# Side-chain swaps in a nanobody against an NlpC/P60 family protein

The target was an NlpC/P60 family protein from Streptomyces piniterrae.

Target sequence: MHDLPEALRNVPYSGARYPGAETPDCAHGLAGGANCQRYAYAVLRHFGLLIPPLRSAELWADTGATCKADPPQPLDLVLFDGGRAEGRPAGYGAHVGVHLGPDRVLHLCREIGRPAVWTYADFAARPRYARFLGAKRAVGKGGDGGSGAVRRPG

Starting nanobody, numbered sequentially rather than by an antibody scheme: QVQLVESGGGLVQAGGSLRLSCAASRRTGDILLMAWFRQAPGKEREFVAKIYWVTGLTTYGDSVKGRFTISRDNAEYLVYLQMDSLKPEDTAVYYCAARLFTDILRDDEDYYYWGQGTQVTVSS

The two are predicted to dock like this:
């Protein structure tokens, strides 16, 4: 029995498949790939945590479904500047991963093309990820986080 | 390096109840899940129940669903298996198992840390 199903271990990177992007026939799966955010949210969903389809800037600004967290704890979303935009709101284009434990982040990126576990130093060594913005924790039942429900369709 | 110590096994009459406990040696927050498996003589090891450490989400094997309940005490690194409505076919060695988040991408089905097992015998 695998703790992370095959559908979450072998996801190819696809920048066009961000949260909320329309996809034909496989809108609920990752068979056609995912960007970093769609993957991170799918991982959390597997563990029972629901995040609305927020883009990186919306996630960073969000106080309804998530709250800032420090230090990161397992299953927190962690954001690094992805180097994609100028003159945009904080968090725009940021790379999103899942904190697993001390110095371990699960993520999906274009460089590797498949899910990988990196250290924080691995991120810091790449210009597109060099700034750690912080962590966001899903607000939910049994969780430590803010108030409010995390379940919102769509 | 997780050491797991089960307790609470024993002999019980059919229809009775028993509660197993498992203590984990690791006190960090990097436990992904803890689980119970069982193995009856001459049979393959069978999944019984698991609980994801952070969220408390649970999953049960079909043969025990509705009769067994897994729960945890995060602060003490303990997991429990409450077994109700026990049947003779529940007789087995019950094993506590754990997986760490650092192994989340490993696809080896045998990558669990295992306890020594505790015998449960249900008499008719």
């Amino acid at each position: 029995m695998h703790d992370l199903p095959e559908a979450l271990r072998n996801v190819p990177y696809s920048g066009a498949r961000y949260p909320g992007a329309e996809t034909p026939d496989c809108a609920h799966g990752l068979a056609g790939g995912a960007n970093c955010q769609r993957y991170a949210y799918a991982v959390l969903r597997h563990f029972g945590l629901l995040i609305p389809p927020l883009r990186s800037a919306e996630l960073w600004a969000d106080t309804g479904a998530t709250c800032k967290a420090d230090p990161p704890q397992p299953l927190d979303l962690v954001l690094f500047d992805g180097g994609r935009a100028e003159g945009r709101p904080a968090g725009y284009g940021a790379h999103v991963g899942v904190h697993l434990g001390p110095d371990r982040v699960l993520h999906l990126c274009r460089e590797i093309g498949r899910p990988a576990v990196w250290t924080y130093a691995d991120f810091a060594a790449r210009p597109r990820y060099a700034r750690f913005l912080g962590a966001k924790r899903a607000v939910g039942k049994g969780g430590d986080g803010g108030s409010g429900a995390v379940r919102r369709p769509g | 390096q997780v050491q797991l110590v089960e307790s609470g096994g024993g002999l019980v009459q059919a229809g009775g109840s028993l509660r197993l406990s498992c203590a984990a040696s690791r006190r960090t927050g990097d436990i992904l899940l803890m689980a119970w498996f069982r193995q009856a003589p001459g049979k393959e090891r069978e999944f019984v129940a698991k609980i994801y450490w952070v969220t408390g989400l649970t999953t049960y094997g079909d043969s025990v669903k509705g009769r067994f309940t897994i729960s945890r005490d995060n602060a003490e690194y303990l997991v429990y298996l409450q077994m109700d409505s026990l049947k003779p076919e529940d007789t087995a060695v019950y094993y506590c198992a754990a997986r760490l988040f650092t192994d989340i991408l490993r696809d080896d089905e045998d990558y669990y840390y295992w306890g020594q097992g505790t015998q449960v015998t249900v008499s008719s």

All structures and binding changes were computed from predicted interfaces, not measured.

## CDR1 and the middle of CDR3

The first candidate, with methionine in place of both Leu32 (CDR1) and Leu105 (CDR3), was predicted to strengthen binding and became the baseline. Met32 still lay against target Asp3 and Phe47. Met105 kept target Leu106 and Pro115 but traded Ala116 and Val117 for Arg9. Binder Tyr52 also gained hydrogen bonds to target His46 and the Asp3 backbone, which may have helped, though neither swap could be credited alone.

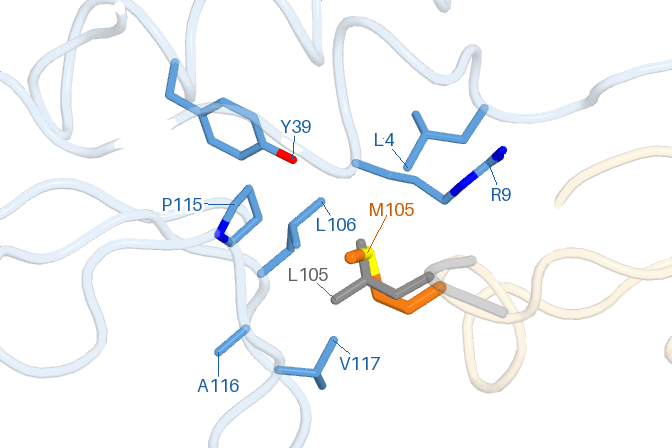
Methionine (orange) in place of Leu105 (gray), with target residues including Arg9, Leu106 and Pro115 in blue. Only one of the repeated predictions is pictured each time, with dashes for its possible hydrogen bonds; the text counts only contacts that most of the models share.

Leucine in place of Ile104 in CDR3 was predicted to destabilize the complex and was dropped. It reached target Leu4 and Leu100 but no longer Phe47, and binder Tyr52 lost its bond to the target Asp3 backbone. Isoleucine's branching probably fitted this hydrophobic patch better.

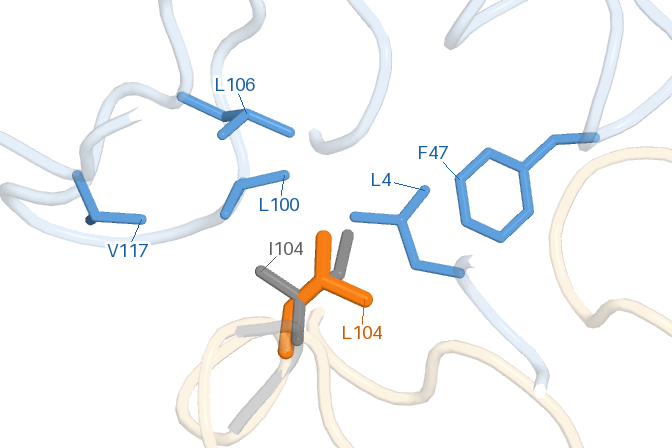
Leucine in place of Ile104, near target Leu4, Phe47 and Leu100.

With leucine in place of Met105 and threonine in place of Asp107, both in CDR3, predicted binding strengthened, and the pair entered the baseline. Leu105 recovered target strand residues Ala116 and Val117 while keeping Arg9. Thr107 rested against target His2 and Arg9, whereas aspartate had only grazed Arg9. Either gain in packing could have contributed.

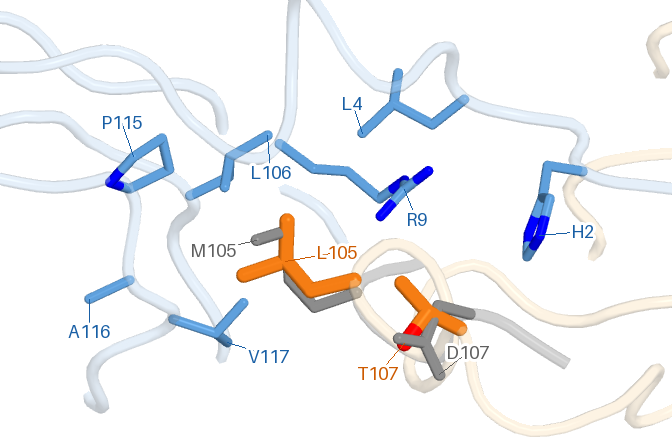
Leucine in place of Met105 and threonine in place of Asp107, near target His2, Arg9, Ala116 and Val117.

## Loops facing target Phe47, Leu75 and Leu106

The next candidate carried arginine in place of Leu57 in CDR2, with asparagine in place of Thr107 and glycine in place of Asp110 in CDR3. It was predicted to weaken binding and was set aside. Leucine's packing against target Phe47 gave way to glancing contacts from Arg45 to Gly48, and binder Asn107 lost target His2 and only brushed Arg9. Binder position 110 made no lasting contact in either form, so looser packing at the other two sites was the likelier cause.

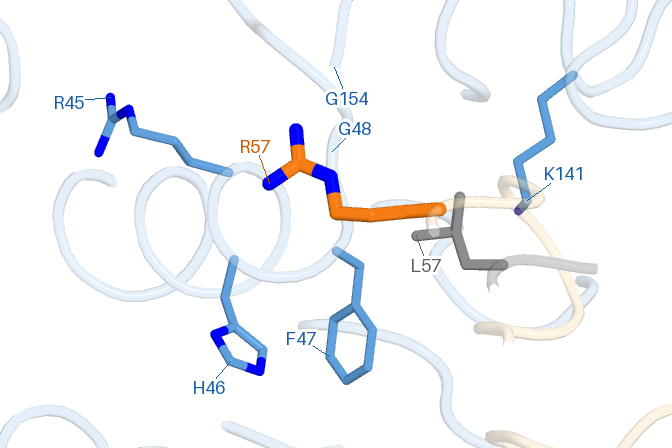
Arginine in place of Leu57, near target Arg45, His46, Phe47 and Gly48.

Tryptophan in place of Tyr52 and phenylalanine in place of Val54 in CDR2, together with tryptophan in place of Tyr112 in CDR3, were predicted to destabilize the complex greatly. In the baseline, which was retained, Tyr52 hydrogen-bonded to target His46 and the Asp3 backbone, Tyr112 bonded to target Asp3, and Val54 met target Leu75. The candidate could not be placed reliably, leaving lost hydroxyls and added bulk as possible explanations only.

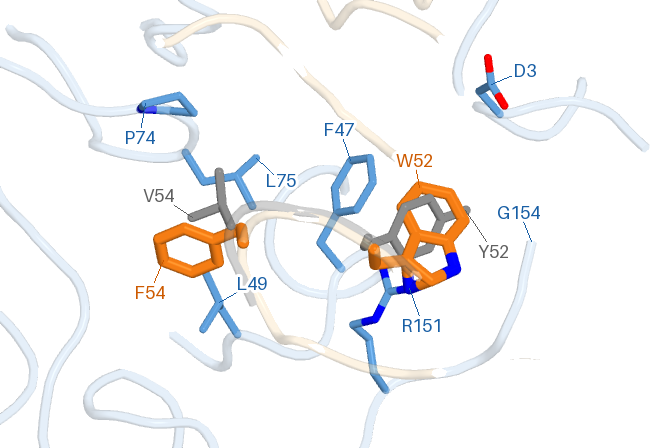
Tryptophan in place of Tyr52 and phenylalanine in place of Val54, near target Asp3, Phe47 and Leu75.

Asparagine in place of Asp30 in CDR1 and phenylalanine in place of Leu105 weakened predicted binding and were not kept. Binder residue 30 skimmed target Pro74 and Leu100 to Pro102 either way. Phe105 retained all of leucine's partners and added target Leu4, so the contacts did not explain the decline.

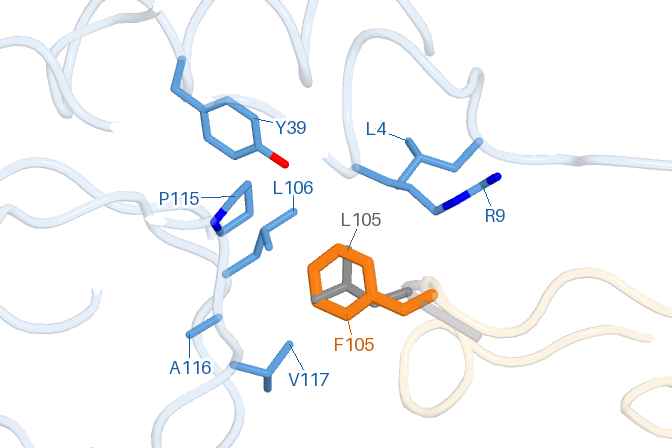
Phenylalanine in place of Leu105, near target Leu4, Arg9, Leu106 and Pro115.

Valine in place of Leu57 left predicted binding essentially unchanged, and the baseline stood. The shorter side chain only brushed target Phe47 and Gly48, suggesting that leucine's closer contact with Phe47 was dispensable.

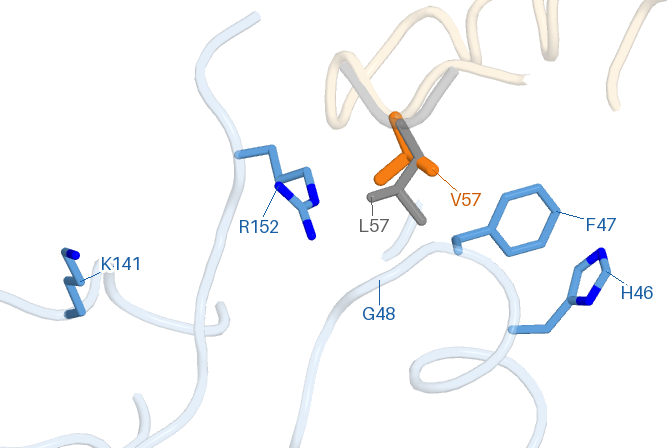
Valine in place of Leu57, near target His46, Phe47 and Gly48.

## Contacts around target Asp3 and Pro74

A candidate with phenylalanine in place of Met32 and tryptophan in place of Asp110 was predicted to weaken binding sharply and was discarded. Met32 had nestled against target Asp3 and Phe47, while binder Asp110 had no steady partner. A rigid ring may have fitted less well than flexible methionine, but no dependable binding geometry emerged, and the swaps were not separated.

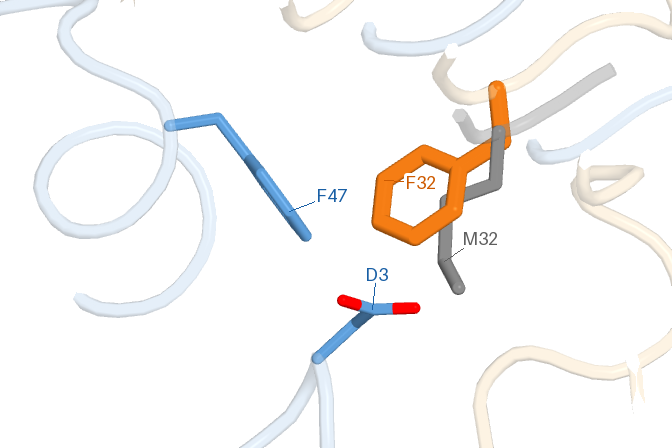
Phenylalanine in place of Met32, near target Asp3 and Phe47.

Tyrosine in place of Arg99 and valine in place of Phe101, both in CDR3, greatly destabilized the modelled complex and were rejected. They removed an arginine that formed a salt bridge with target Asp3 and a ring that spanned target Phe47, Pro74, Leu75 and Leu100. The resulting arrangement was too uncertain to assign new contacts.

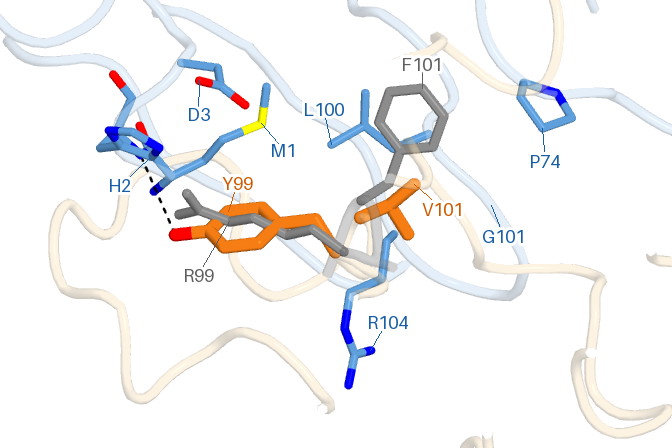
Tyrosine in place of Arg99 and valine in place of Phe101, near target Asp3, Pro74 and Leu100.

Valine in place of both Leu57 and Phe101 was predicted to weaken binding severely, so the baseline stayed. The nanobody's placement was again unreliable. Because Val57 alone had been neutral, the loss pointed to position 101, where valine was probably too small to cover the target's hydrophobic patch.

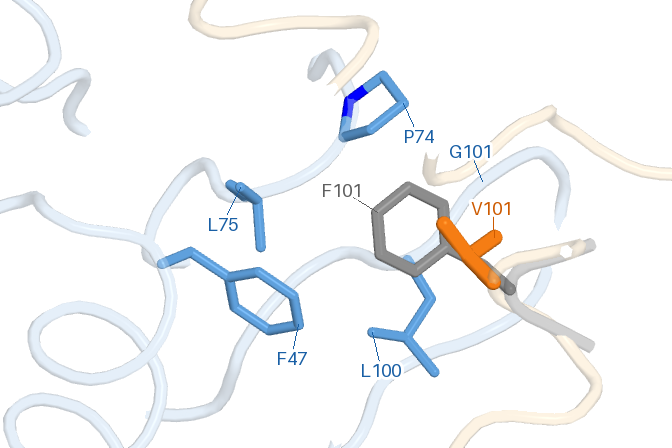
Valine in place of Phe101, near target Phe47, Pro74, Leu75 and Leu100.

On its own, tryptophan in place of Val54 was predicted to destabilize the complex and was not adopted. Its contact shifted from target Leu75 to Pro74, suggesting that the large ring could not settle where valine had.

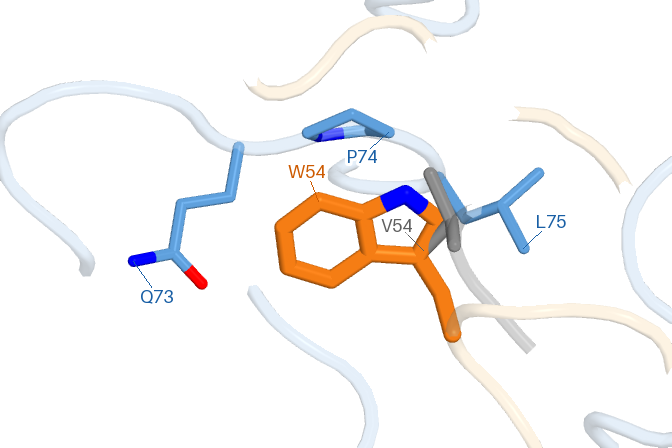
Tryptophan in place of Val54, near target Gln73, Pro74 and Leu75.

With tyrosine in place of both Leu33 (CDR1) and Leu105, predicted binding became far weaker, and the baseline was kept. Leu33 had touched target Asp3, and binder Leu105 the largely nonpolar surface around target Leu106 and Val117. Larger, more polar rings may have suited these sites poorly, but without a trustworthy structure neither swap could be singled out.

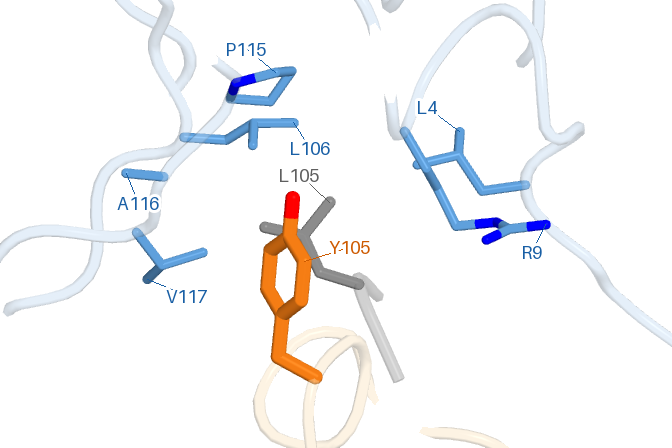
Tyrosine in place of Leu105, laid onto the baseline pose near target Arg9, Leu106, Pro115 and Val117.

## CDR2 and CDR3 at the target's N-terminal segment

Valine in place of Leu57 was combined with two CDR3 swaps, leucine in place of Arg99 and serine in place of Tyr111. The set was predicted to stabilize the complex and became the baseline. Leu99 gave up the salt bridge and only grazed target Asp3, Val57 loosened contact with target Phe47, and position 111 had no steady partner before or after. Binder Tyr112 lost its bond to target Asp3, while binder Tyr52 now packed against that aspartate and bonded to its side chain instead of its backbone. This rearrangement may have compensated, but the contacts did not clearly explain the gain.

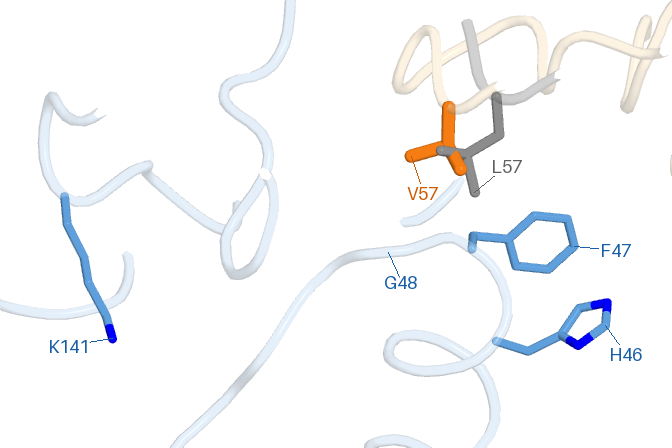
Valine in place of Leu57, near target His46, Phe47 and Gly48.

Serine in place of Arg106 in the binder's CDR3 was predicted to strengthen binding and was carried forward. Arginine had only skimmed target His2 and Arg9, whereas Ser106 formed backbone hydrogen bonds with both. Binder Asp108 gained a backbone bond to target His2, and binder Leu99 settled against target Asp3. Removing a bulky positive charge near target Arg9 plausibly let the loop approach more closely.

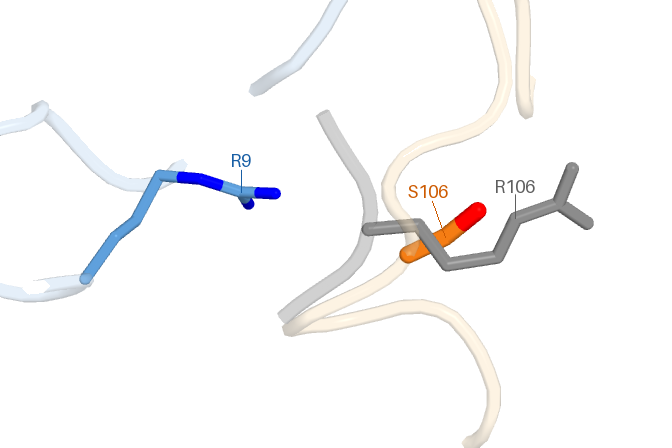
Serine in place of Arg106, near target Arg9.

Leucine in place of Tyr52, paired with tryptophan in place of Thr102 in CDR3, was predicted to destabilize the complex greatly and was dropped. Leu52 kept target Phe47 but, lacking a hydroxyl, lost the bonds to Asp3 and His46. Trp102 met target Arg104 as threonine had. Binder Asp30 also lost target Pro74, and binder Glu109 its backbone bond with target Met1. The contacts implicated the tyrosine's removal, although that swap was not isolated.

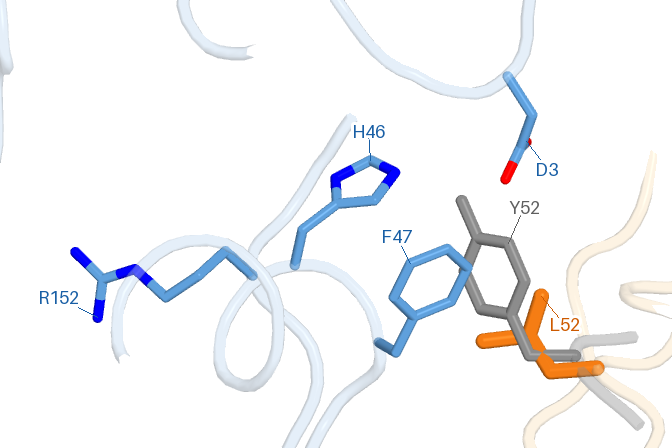
Leucine in place of Tyr52, near target Asp3, His46 and Phe47.

Leucine in place of Ile104, tried on the updated baseline, weakened predicted binding and was not kept. Packing with target Leu4 and Leu100 survived, but the Phe47 contact and a backbone hydrogen bond to Arg9 did not. The repeated result suggested that shape mattered here beyond hydrophobicity.

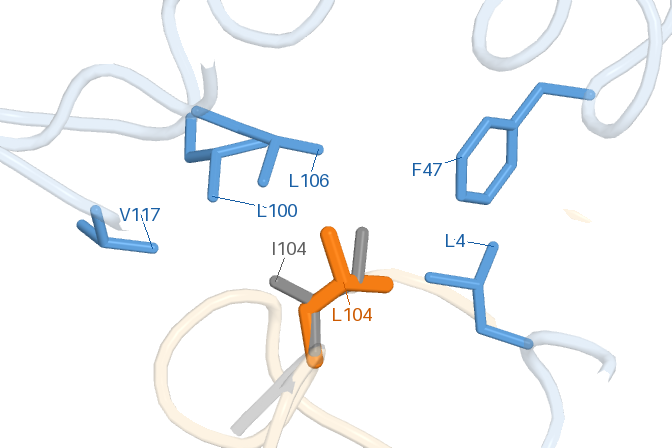
Leucine in place of Ile104, near target Leu4, Phe47 and Leu100.

## The whole interface

The best design was predicted to bind far more strongly than the starting nanobody. It carried the new residues Met32, Val57, Leu99, Ser106, Thr107 and Ser111.

Final sequence: QVQLVESGGGLVQAGGSLRLSCAASRRTGDIMLMAWFRQAPGKEREFVAKIYWVTGVTTYGDSVKGRFTISRDNAEYLVYLQMDSLKPEDTAVYYCAALLFTDILSTDEDSYYWGQGTQVTVSS

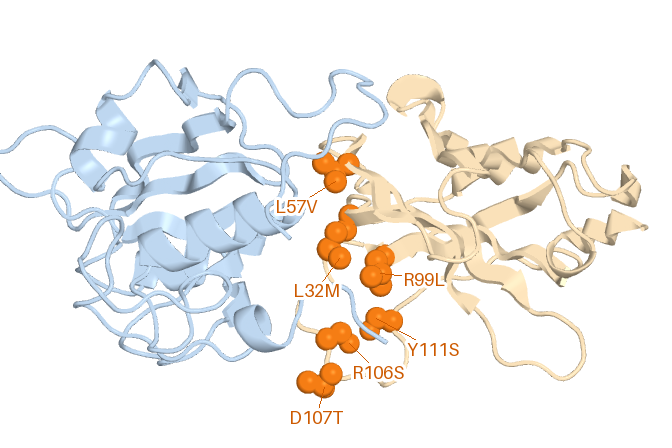
The final complex, with the target pale blue, the binder pale orange and side chains that differ from the start as orange spheres.

Overall, the predictions favored a CDR3 that covered the target's hydrophobic surface, from Phe47 and Leu75 to Leu106 and Val117, with an aromatic ring at binder position 101, isoleucine at 104 and an aliphatic residue such as leucine at 105. Near target His2 and Arg9, they favored a small, uncharged serine at 106, which accompanied new backbone hydrogen bonds; support for Thr107 and Met32 came only from combined swaps. In CDR2, they favored Tyr52 bridging target Asp3 and His46, and a compact valine at 54. Binder position 57 accepted leucine or valine, and the Arg99 salt bridge was not essential, with binder Lys50 pairing with target Asp3 in the final model. The changes to avoid were shrinking Phe101, altering the branching of Ile104 and placing a large ring at 54. Candidates that replaced Tyr52 or put aromatic rings at 32, 33 or 105 were also disfavored, though each carried other swaps.